Engineer: The target is a type VI immunity family protein from the Enterobacter cloacae complex.

Target sequence: MNTEKQFFKAFDEASWEFTYGHLDNMDYNVLQVGLTATLYINEGWRPENREAMANAIERYVDEFGNKLKWGFLGDVNKPEPFVLADNFSRKQRLSDLEDDTADVQWGSEYYKDYVSDYQINIYSPAGWFEHIHRRISCITFFLPVSELKKMDGRILKRWY

Starting binder sequence: MRQILQDLTIVAKASKEEFELAEDAKDQILEFAEEEGFKELEASVKLVEVDGKEYYVFSMLFEINN

The two are predicted to dock like this:
């Protein structure tokens, strides 16, 4: 079982699915028109990698934060509204997860009901979990096609 | 040194306008990757059908030395 949200990079022979529905358990896979970018990181649980991921979120927020409405930080079952001005709090809260699994998502819709056209998320398992279950950390962002006209490569620099 | 993979997918409706936007974005990403020295592992374009609708799917995979 892939511990990450299914990312349709494979674009294999199988048909693609666009799924809209209730996302209460976060098991749904979603295909949307637009750009999806995922960075896969070995040992993402290390503090320097966690900090890089937190900074990447804030870079996404600097550009697209006015589009974000809902998400979660740490617990998918505790949805919260996105508050643009909370950048220090968001970084501190992610840092407070320490060696625990970091599971974060911010999106343009309420994720239990709707698919977001702007989204950024982190799944970063704890070190023991990555070691035992071979689950790799990732950070993913999504942009709709309308943003592709304005995009340049700088959005990719947030992880280096 | 950590092994880092950058995976990018652009999905566009099968229309001239959206295809051209997606293709331009793909070209800008490839140009950026070359400027940054990322190692291109894969770059492809597929036409796929979902629920009777057609989409172009641009796929890019890079290895990044850290």
């Amino acid at each position: 079982m892939n511990t990450e949200k299914q990312f349709f990079k494979a674009f294999d022979e199988a048909s693609w699915e666009f799924t809209y529905g209730h996302l209460d358990n976060m098991d749904y896979n979603v295909l949307q028109v637009g750009l999806t970018a995922t960075l896969y990181i070995n040992e993402g649980w290390r503090p320097e990698n966690r900090e890089a991921m937190a900074n990447a979120i804030e870079r996404y927020v600097d550009e697209f934060g006015n589009k974000l409405k809902w998400g979660f930080l740490g617990d998918v079952n505790k949805p919260e509204p996105f508050v643009l001005a909370d950048n220090f709090s968001r970084k501190q809260r992610l840092s407070d997860l320490e060696d625990d699994t970091a599971d974060v998502q911010w999106g343009s819709e309420y994720y239990k009901d709707y698919v977001s056209d702007y989204q950024i998320n982190i799944y970063s398992p704890a070190g023991w979990f990555e070691h035992i279950h071979r689950r790799i950390s990732c950070i993913t962002f999504f942009l709709p096609v309308s943003e592709l006209k304005k995009m340049d490569g700088r959005i990719l620099k947030r992880w280096y | 040194m950590r092994q880092i993979l950058q995976d990018l997918t652009i999905v566009a409706k099968a229309s001239k306008e959206e295809f051209e936007l997606a293709e331009d974005a793909k070209d800008q990403i490839l140009e950026f990757a070359e400027e940054e020295g990322f190692k291109e592992l894969e770059a492809s374009v597929k036409l796929v059908e979902v629920d009777g609708k057609e989409y172009y799917v641009f796929s890019m995979l890079f290895e990044i030395n850290n």

Analyst: All structures and binding effects discussed here are computed predictions, not measurements.

Engineer: The first step combines D7M, T9H and E42D. Binder D7 and T9 touch target F7 and form backbone hydrogen bonds with target T38 and T36, while binder E42 has no steady contact. Does affinity go up or down?

Analyst: Far down, in the prediction. The binder no longer has a reliable pose. Bulkier side chains may disturb the strand pairing, but no single mutation can be blamed.

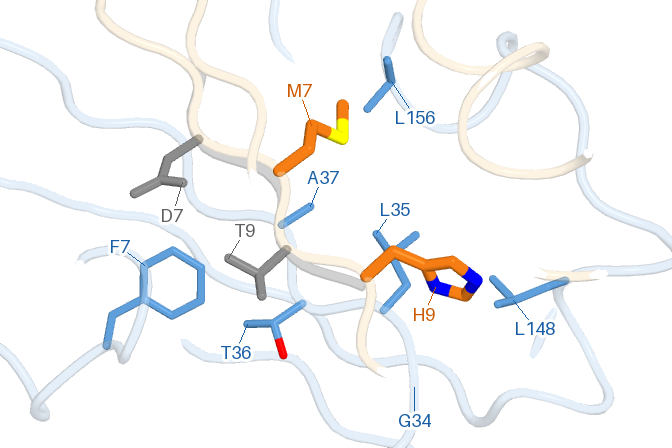
D7M and T9H overlaid on the earlier pose near target F7 and T36, with old side chains gray, new ones orange and target residues blue. Throughout, dashed lines are the polar contacts of just the one model drawn; the text counts only contacts that most of the models share.

Engineer: Suppose T9P alone replaces that threonine, which lies against target F7 and pairs with target T36. What happens to binding?

Analyst: It is predicted to weaken greatly, with no dependable placement. Proline lacks an amide hydrogen and restricts the backbone, so it probably breaks the pairing between binder and target strands.

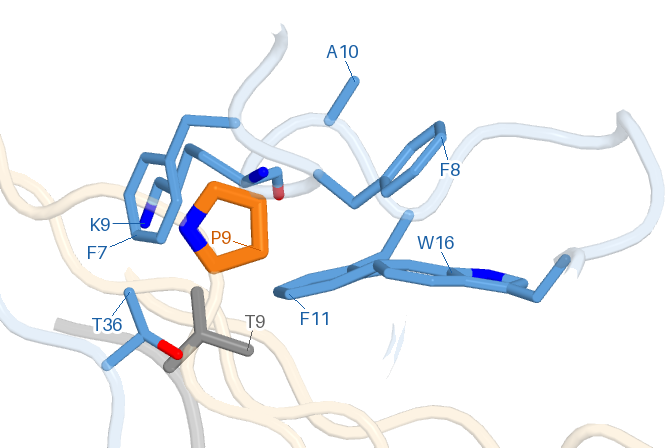
T9P overlaid on the earlier pose, near target F7, F11 and T36.

Engineer: Binder V11 nestles against target L31, Q32 and V33, and its backbone bonds to target G34. Does V11A compromise binding relative to the reference, our best design so far?

Analyst: Yes, predicted binding suffers severely, and no convincing complex forms. Alanine can make the same backbone bond, which suggests that valine's nonpolar bulk or its preference for strands is what matters.

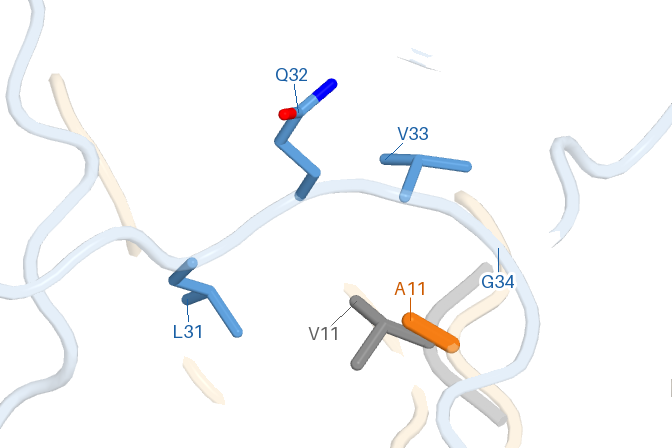
V11A overlaid on the earlier pose, beside target L31, Q32, V33 and G34.

Engineer: Q28, on the binder's helix, only grazes target M151 and D152. Is Q28Y an upgrade?

Analyst: No, a large predicted downgrade. Tyrosine just brushes target D152, and the pose shifts. Binder I10 loses target L35, binder I29 loses target M151, and binder Q6 loses its bond to target T38. The ring may fit poorly enough to unseat packing elsewhere.

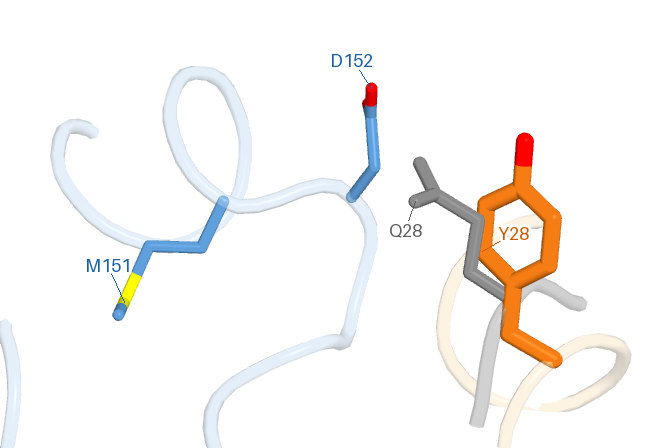
Q28Y beside target M151 and D152.

Engineer: Binder E34, also on the helix, makes no lasting target contact. Is E34K predicted to improve on the reference?

Analyst: Yes, an improvement, and it becomes the reference. K34 has no steady contact either, but the binder repositions: its Q6 meets target L156 and its F32 meets target R154, while its Q6 and F38 let go of target Y160. The charge reversal may act indirectly; the contacts don't show how.

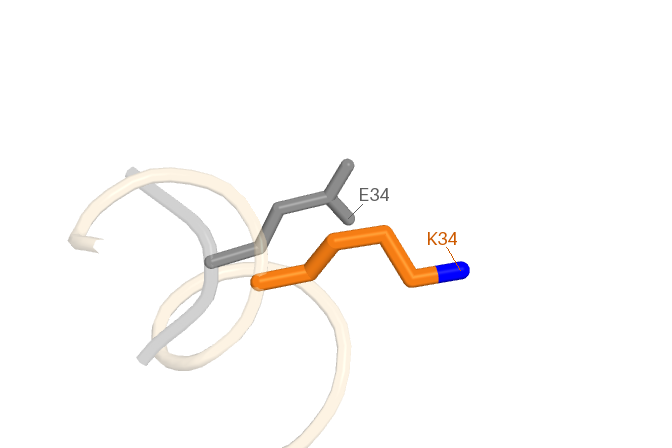
E34K, with no target residue close enough to draw.

Engineer: Binder L8 touches target L35, A37 and L156; binder L21 touches target K149; and binder F32 covers target G153, R154, L156 and K157. Is it true, as my colleague thinks, that L8V, L21I and F32N together weaken binding?

Analyst: No, predicted binding is stronger, and all three join the reference. V8 keeps only target L35, I21 spans target V145, L148 and K149, and N32 lies against target G153 and R154, hydrogen bonding to the G153 backbone. Binder Q6 loses a bond to target T38. Broader helix packing and the new bond may outweigh the losses, though the credit can't be divided.

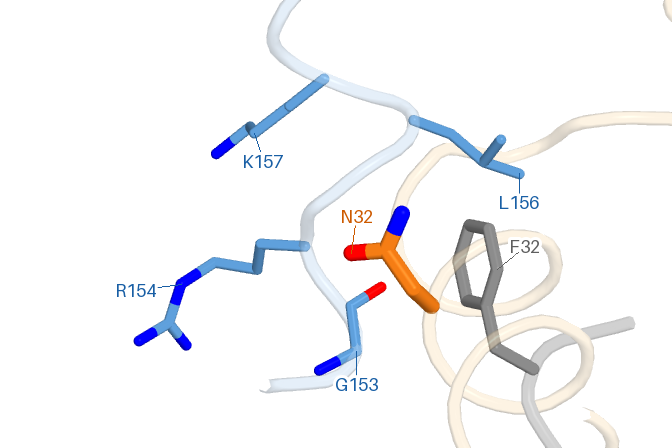
F32N with target G153, R154, L156 and K157.

Engineer: Q3, in the binder's opening loop, skims target Y40, I41 and N42. Which way does Q3Y push affinity?

Analyst: Down, as modelled. Tyrosine settles against target I41, but the pose moves and binder L5 loses its packing with target Y40. Accommodating the ring seems to cost more than it gains.

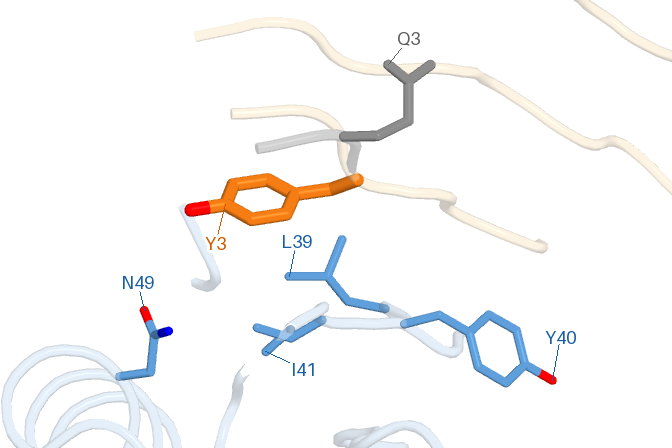
Q3Y near target L39, Y40 and I41, with the old binder overlaid on the new pose.

Engineer: V48, on the binder's second strand, has only a glancing contact with target L31. What happens if V48I is introduced?

Analyst: Probably little change in predicted binding, so the reference stays. Isoleucine still hardly reaches target L31, although binder I4 picks up target Y40. The position appears to tolerate a slightly larger nonpolar group.

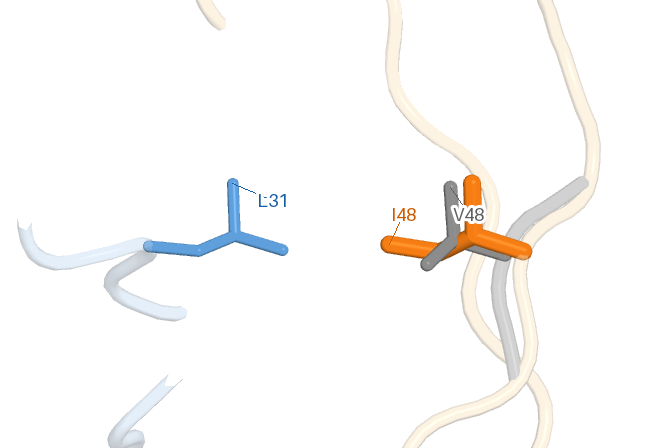
V48I near target L31, with the old binder overlaid on the new pose.

Engineer: Binder Q6 rests on target L156, binder K13 has no steady partner, and binder N32 bonds to target G153 while touching it and R154. Does combining Q6T, K13M and N32T compromise binding?

Analyst: Yes, computed binding is weaker. In a shifted pose, T6 only skims target T38, L39 and L156, and M13 grazes target V33. T32 keeps the hydrogen bond without the packing. Binder I29 and F38 gain target I155 and L156 respectively, apparently too little compensation, but the mutations' effects can't be separated.

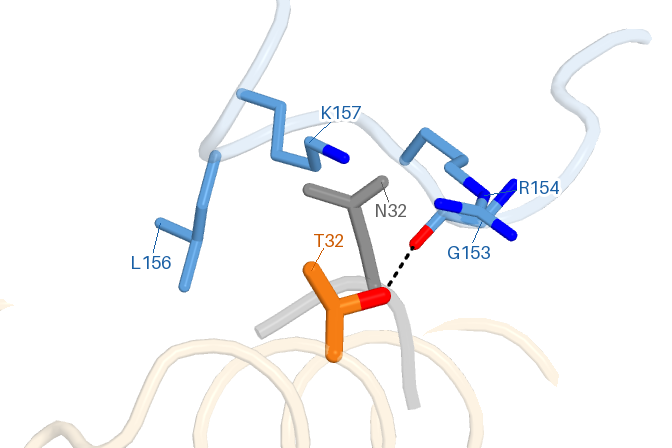
N32T with target G153, R154, L156 and K157.

Engineer: Binder D7 pairs with target T38, binder V11 sits along target L31 through G34, and binder Q28 now bonds to the backbone of target G153. Is D7S with V11E and Q28E an upgrade?

Analyst: No, a major predicted downgrade, leaving no trustworthy pose. V11E puts charge against a largely nonpolar patch, and Q28E removes a hydrogen bond donor. Either could hurt, and D7S may contribute too.

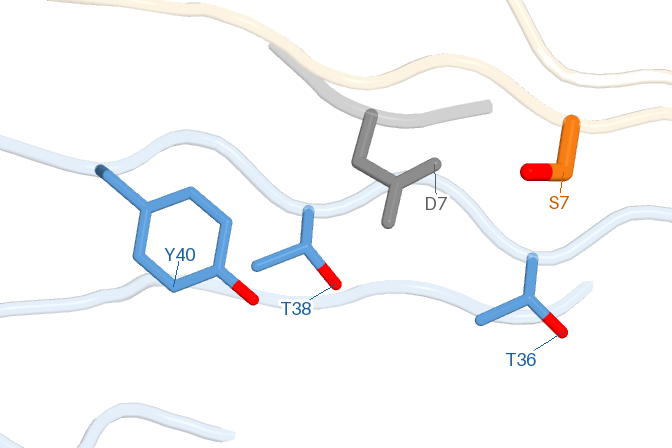
D7S overlaid on the earlier pose, near target T36, T38 and Y40.

Engineer: Binder V50 lightly brushes target L31. Is V50H expected to beat the reference?

Analyst: No, they come out roughly equal, and valine stays. Histidine finds no steady target contact, so that light touch probably contributes little.

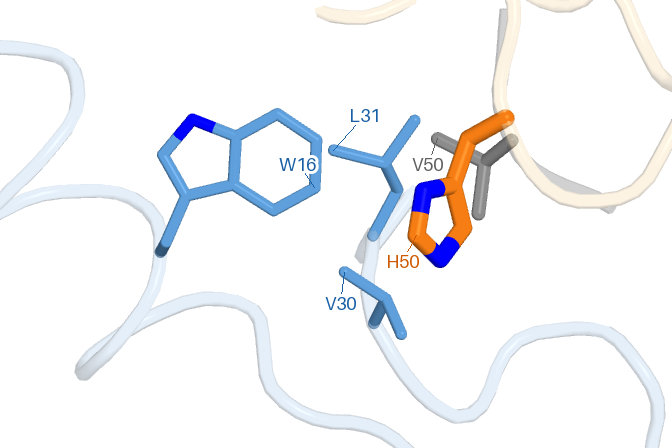
V50H near target W16, V30 and L31, with the old binder overlaid on the new pose.

Engineer: A25, within the binder's helix, sits against target L148. My colleague expects A25P to bind more poorly. Do you agree?

Analyst: Yes, far more poorly in the prediction, with no reliable bound arrangement. Proline likely disrupts the helix, displacing the face it presents to the target.

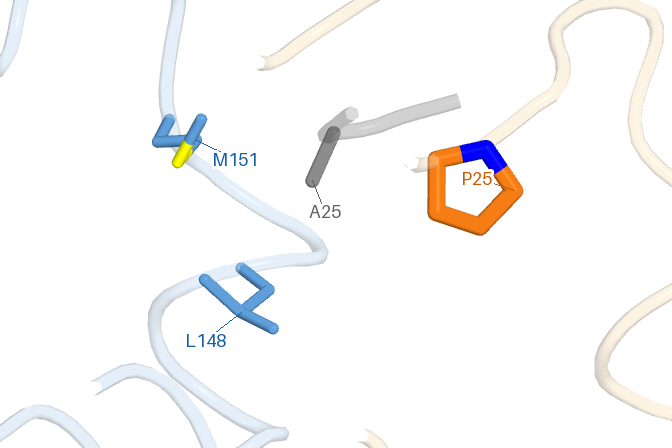
A25P overlaid on the earlier pose, beside target L148 and M151.

Engineer: One turn along, binder I29 presses against target M151 and L156. Does I29S raise or lower affinity?

Analyst: It lowers predicted affinity. Serine scarcely reaches target L156, binder Q6 loses that residue, and binder N32 loses target G153. A salt bridge appears between binder E35 and target K157, but it apparently can't replace a hydrophobic side chain covering methionine and leucine.

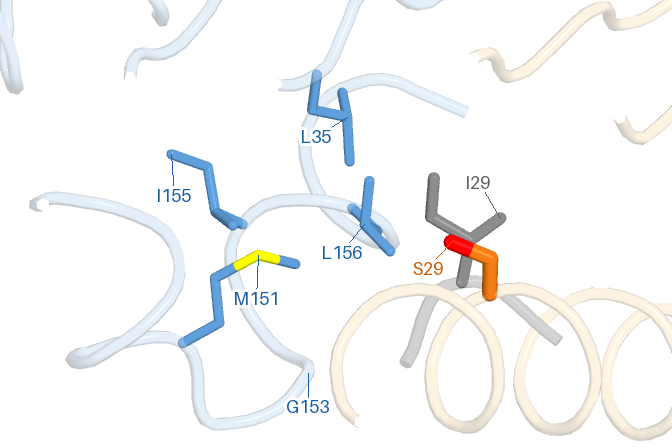
I29S with target M151, G153 and L156.

Engineer: Back at binder V50, on the fringe of target L31, suppose the mutation is V50K. What happens?

Analyst: Predicted binding hardly changes, and the reference holds. The pose shifts and lysine hydrogen bonds to the backbone of target N29. A peripheral bond like this may gain little over bonding to water.

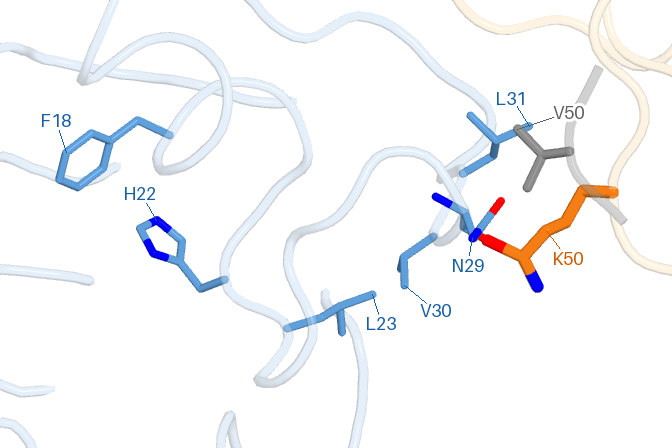
V50K near target N29, V30 and L31.

Engineer: Binder S15 lies in a loop without any persistent target contact. Does S15E compromise binding?

Analyst: No, it matches the reference in the prediction, and isn't carried forward. The pose moves, but glutamate finds no partner either, which may be why the added charge matters so little.

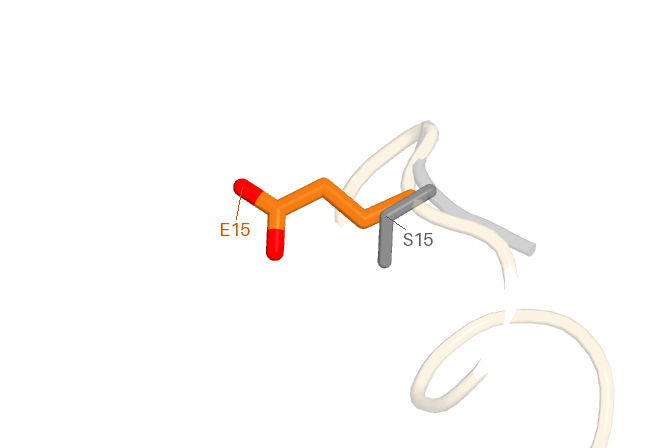
S15E with the old binder overlaid on the new pose and no target residue close enough to draw.

Engineer: Binder Q3 still only skims target Y40, I41 and N42. Is Q3V an upgrade?

Analyst: Yes, a predicted upgrade, and the new reference. With a shift in pose, valine tucks against target L39 and Y160. Binder M1 gains target M53, and binder I4 gains target Y40 and I136. A compact nonpolar side chain seems to seat this whole end, whereas the larger tyrosine costs neighboring packing.

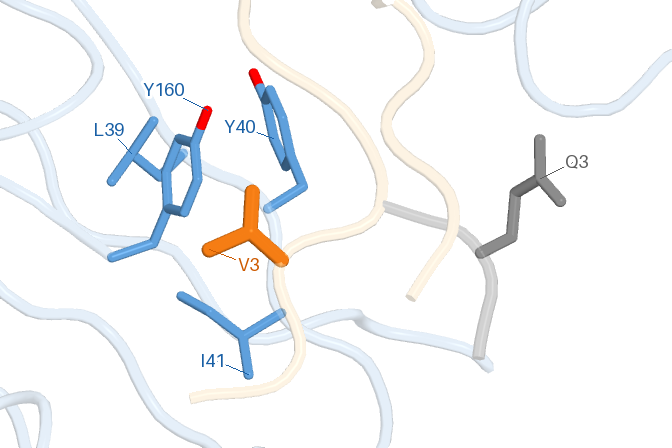
Q3V near target L39, Y40, I41 and Y160, with the old binder overlaid on the new pose.

Engineer: K46, on the binder's second strand, forms a salt bridge with target D12. Is K46L predicted to be an improvement?

Analyst: No, a setback. Leucine makes no steady contact, and binder N32 loses its bond to target G153. Binder I29 and F62 gain target L156, and binder F38 gains target K157, but these seemingly don't repay the lost polar interactions.

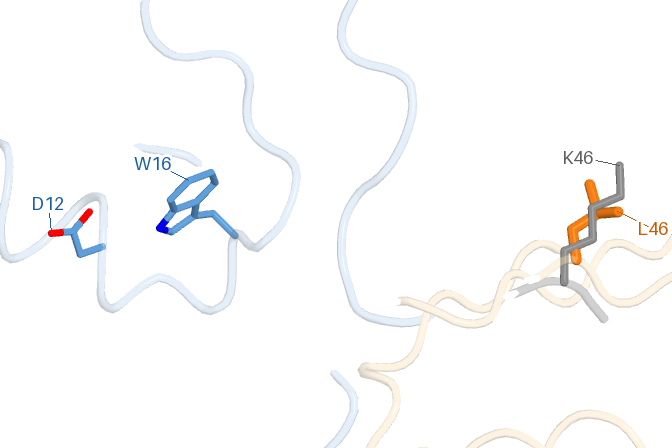
K46L with target D12 and W16.

Engineer: In this reference, binder V48 has no steady target contact. Is my colleague justified in thinking that V48T binds more poorly?

Analyst: Yes, predicted binding falls sharply. Threonine makes no steady contact either, yet the pose shifts. Binder M1 loses target A52 and M53, and binder R2 loses its backbone bond to target N42, although binder I4 gains target F7 and F11 and binder L5 gains target L39. Since isoleucine is tolerated here, a hydroxyl may disturb the binder's own hydrophobic packing, though the contacts can't establish that.

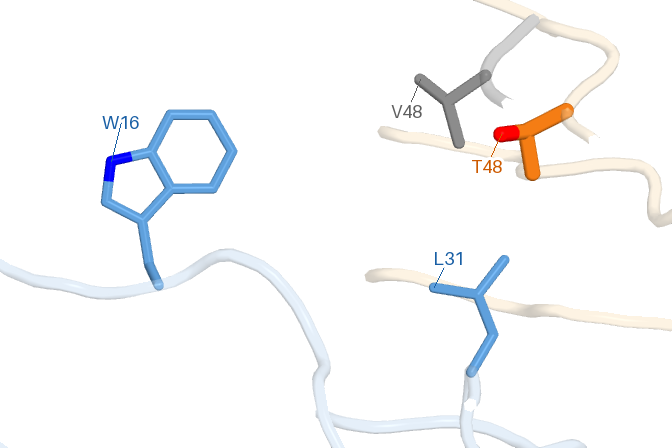
V48T near target W16 and L31.

Engineer: Which design comes out best overall?

Analyst: The one carrying Q3V, L8V, L21I, F32N and E34K. It is predicted to bind far better than the start, with a confidently modelled interface.

Its sequence: MRVILQDVTIVAKASKEEFEIAEDAKDQILENAKEEGFKELEASVKLVEVDGKEYYVFSMLFEINN

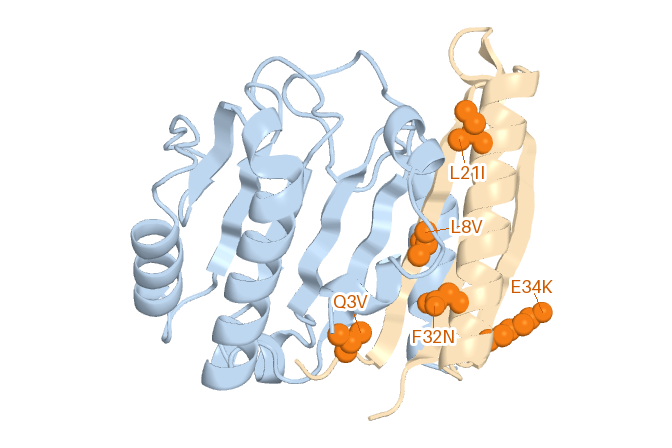
The final complex, with the target pale blue, the binder pale orange and side chains that differ from the start as orange spheres.

Engineer: So what does this target want from a binder?

Analyst: The predictions favor a binder strand whose backbone pairs with target G34, T36, T38 and Y40, with compact nonpolar side chains at both ends: binder V3 against target L39 and Y160, and binder V11 against target L31 through V33. Between them, binder V8 and I10 cover target L35.

They also favor an intact helix with a hydrophobic face, placing binder I21, A25 and I29 along target V145, L148 and M151. Polar contacts border it, with binder Q28 and N32 bonding to the backbone of target G153 and binder E36 pairing with target K157. Elsewhere, a positive charge at binder position 46 suits target D12. The mutations to V8, I21 and N32 are supported only as a group.

The predictions disfavor proline in the pairing strand or helix, tyrosine at binder positions 3 and 28, shrinking binder V11, and polar replacements for binder I29 or V48, even though V48 lies off the interface. Binder positions 15 and 50 accept the mutations tried, with no expected gain in binding.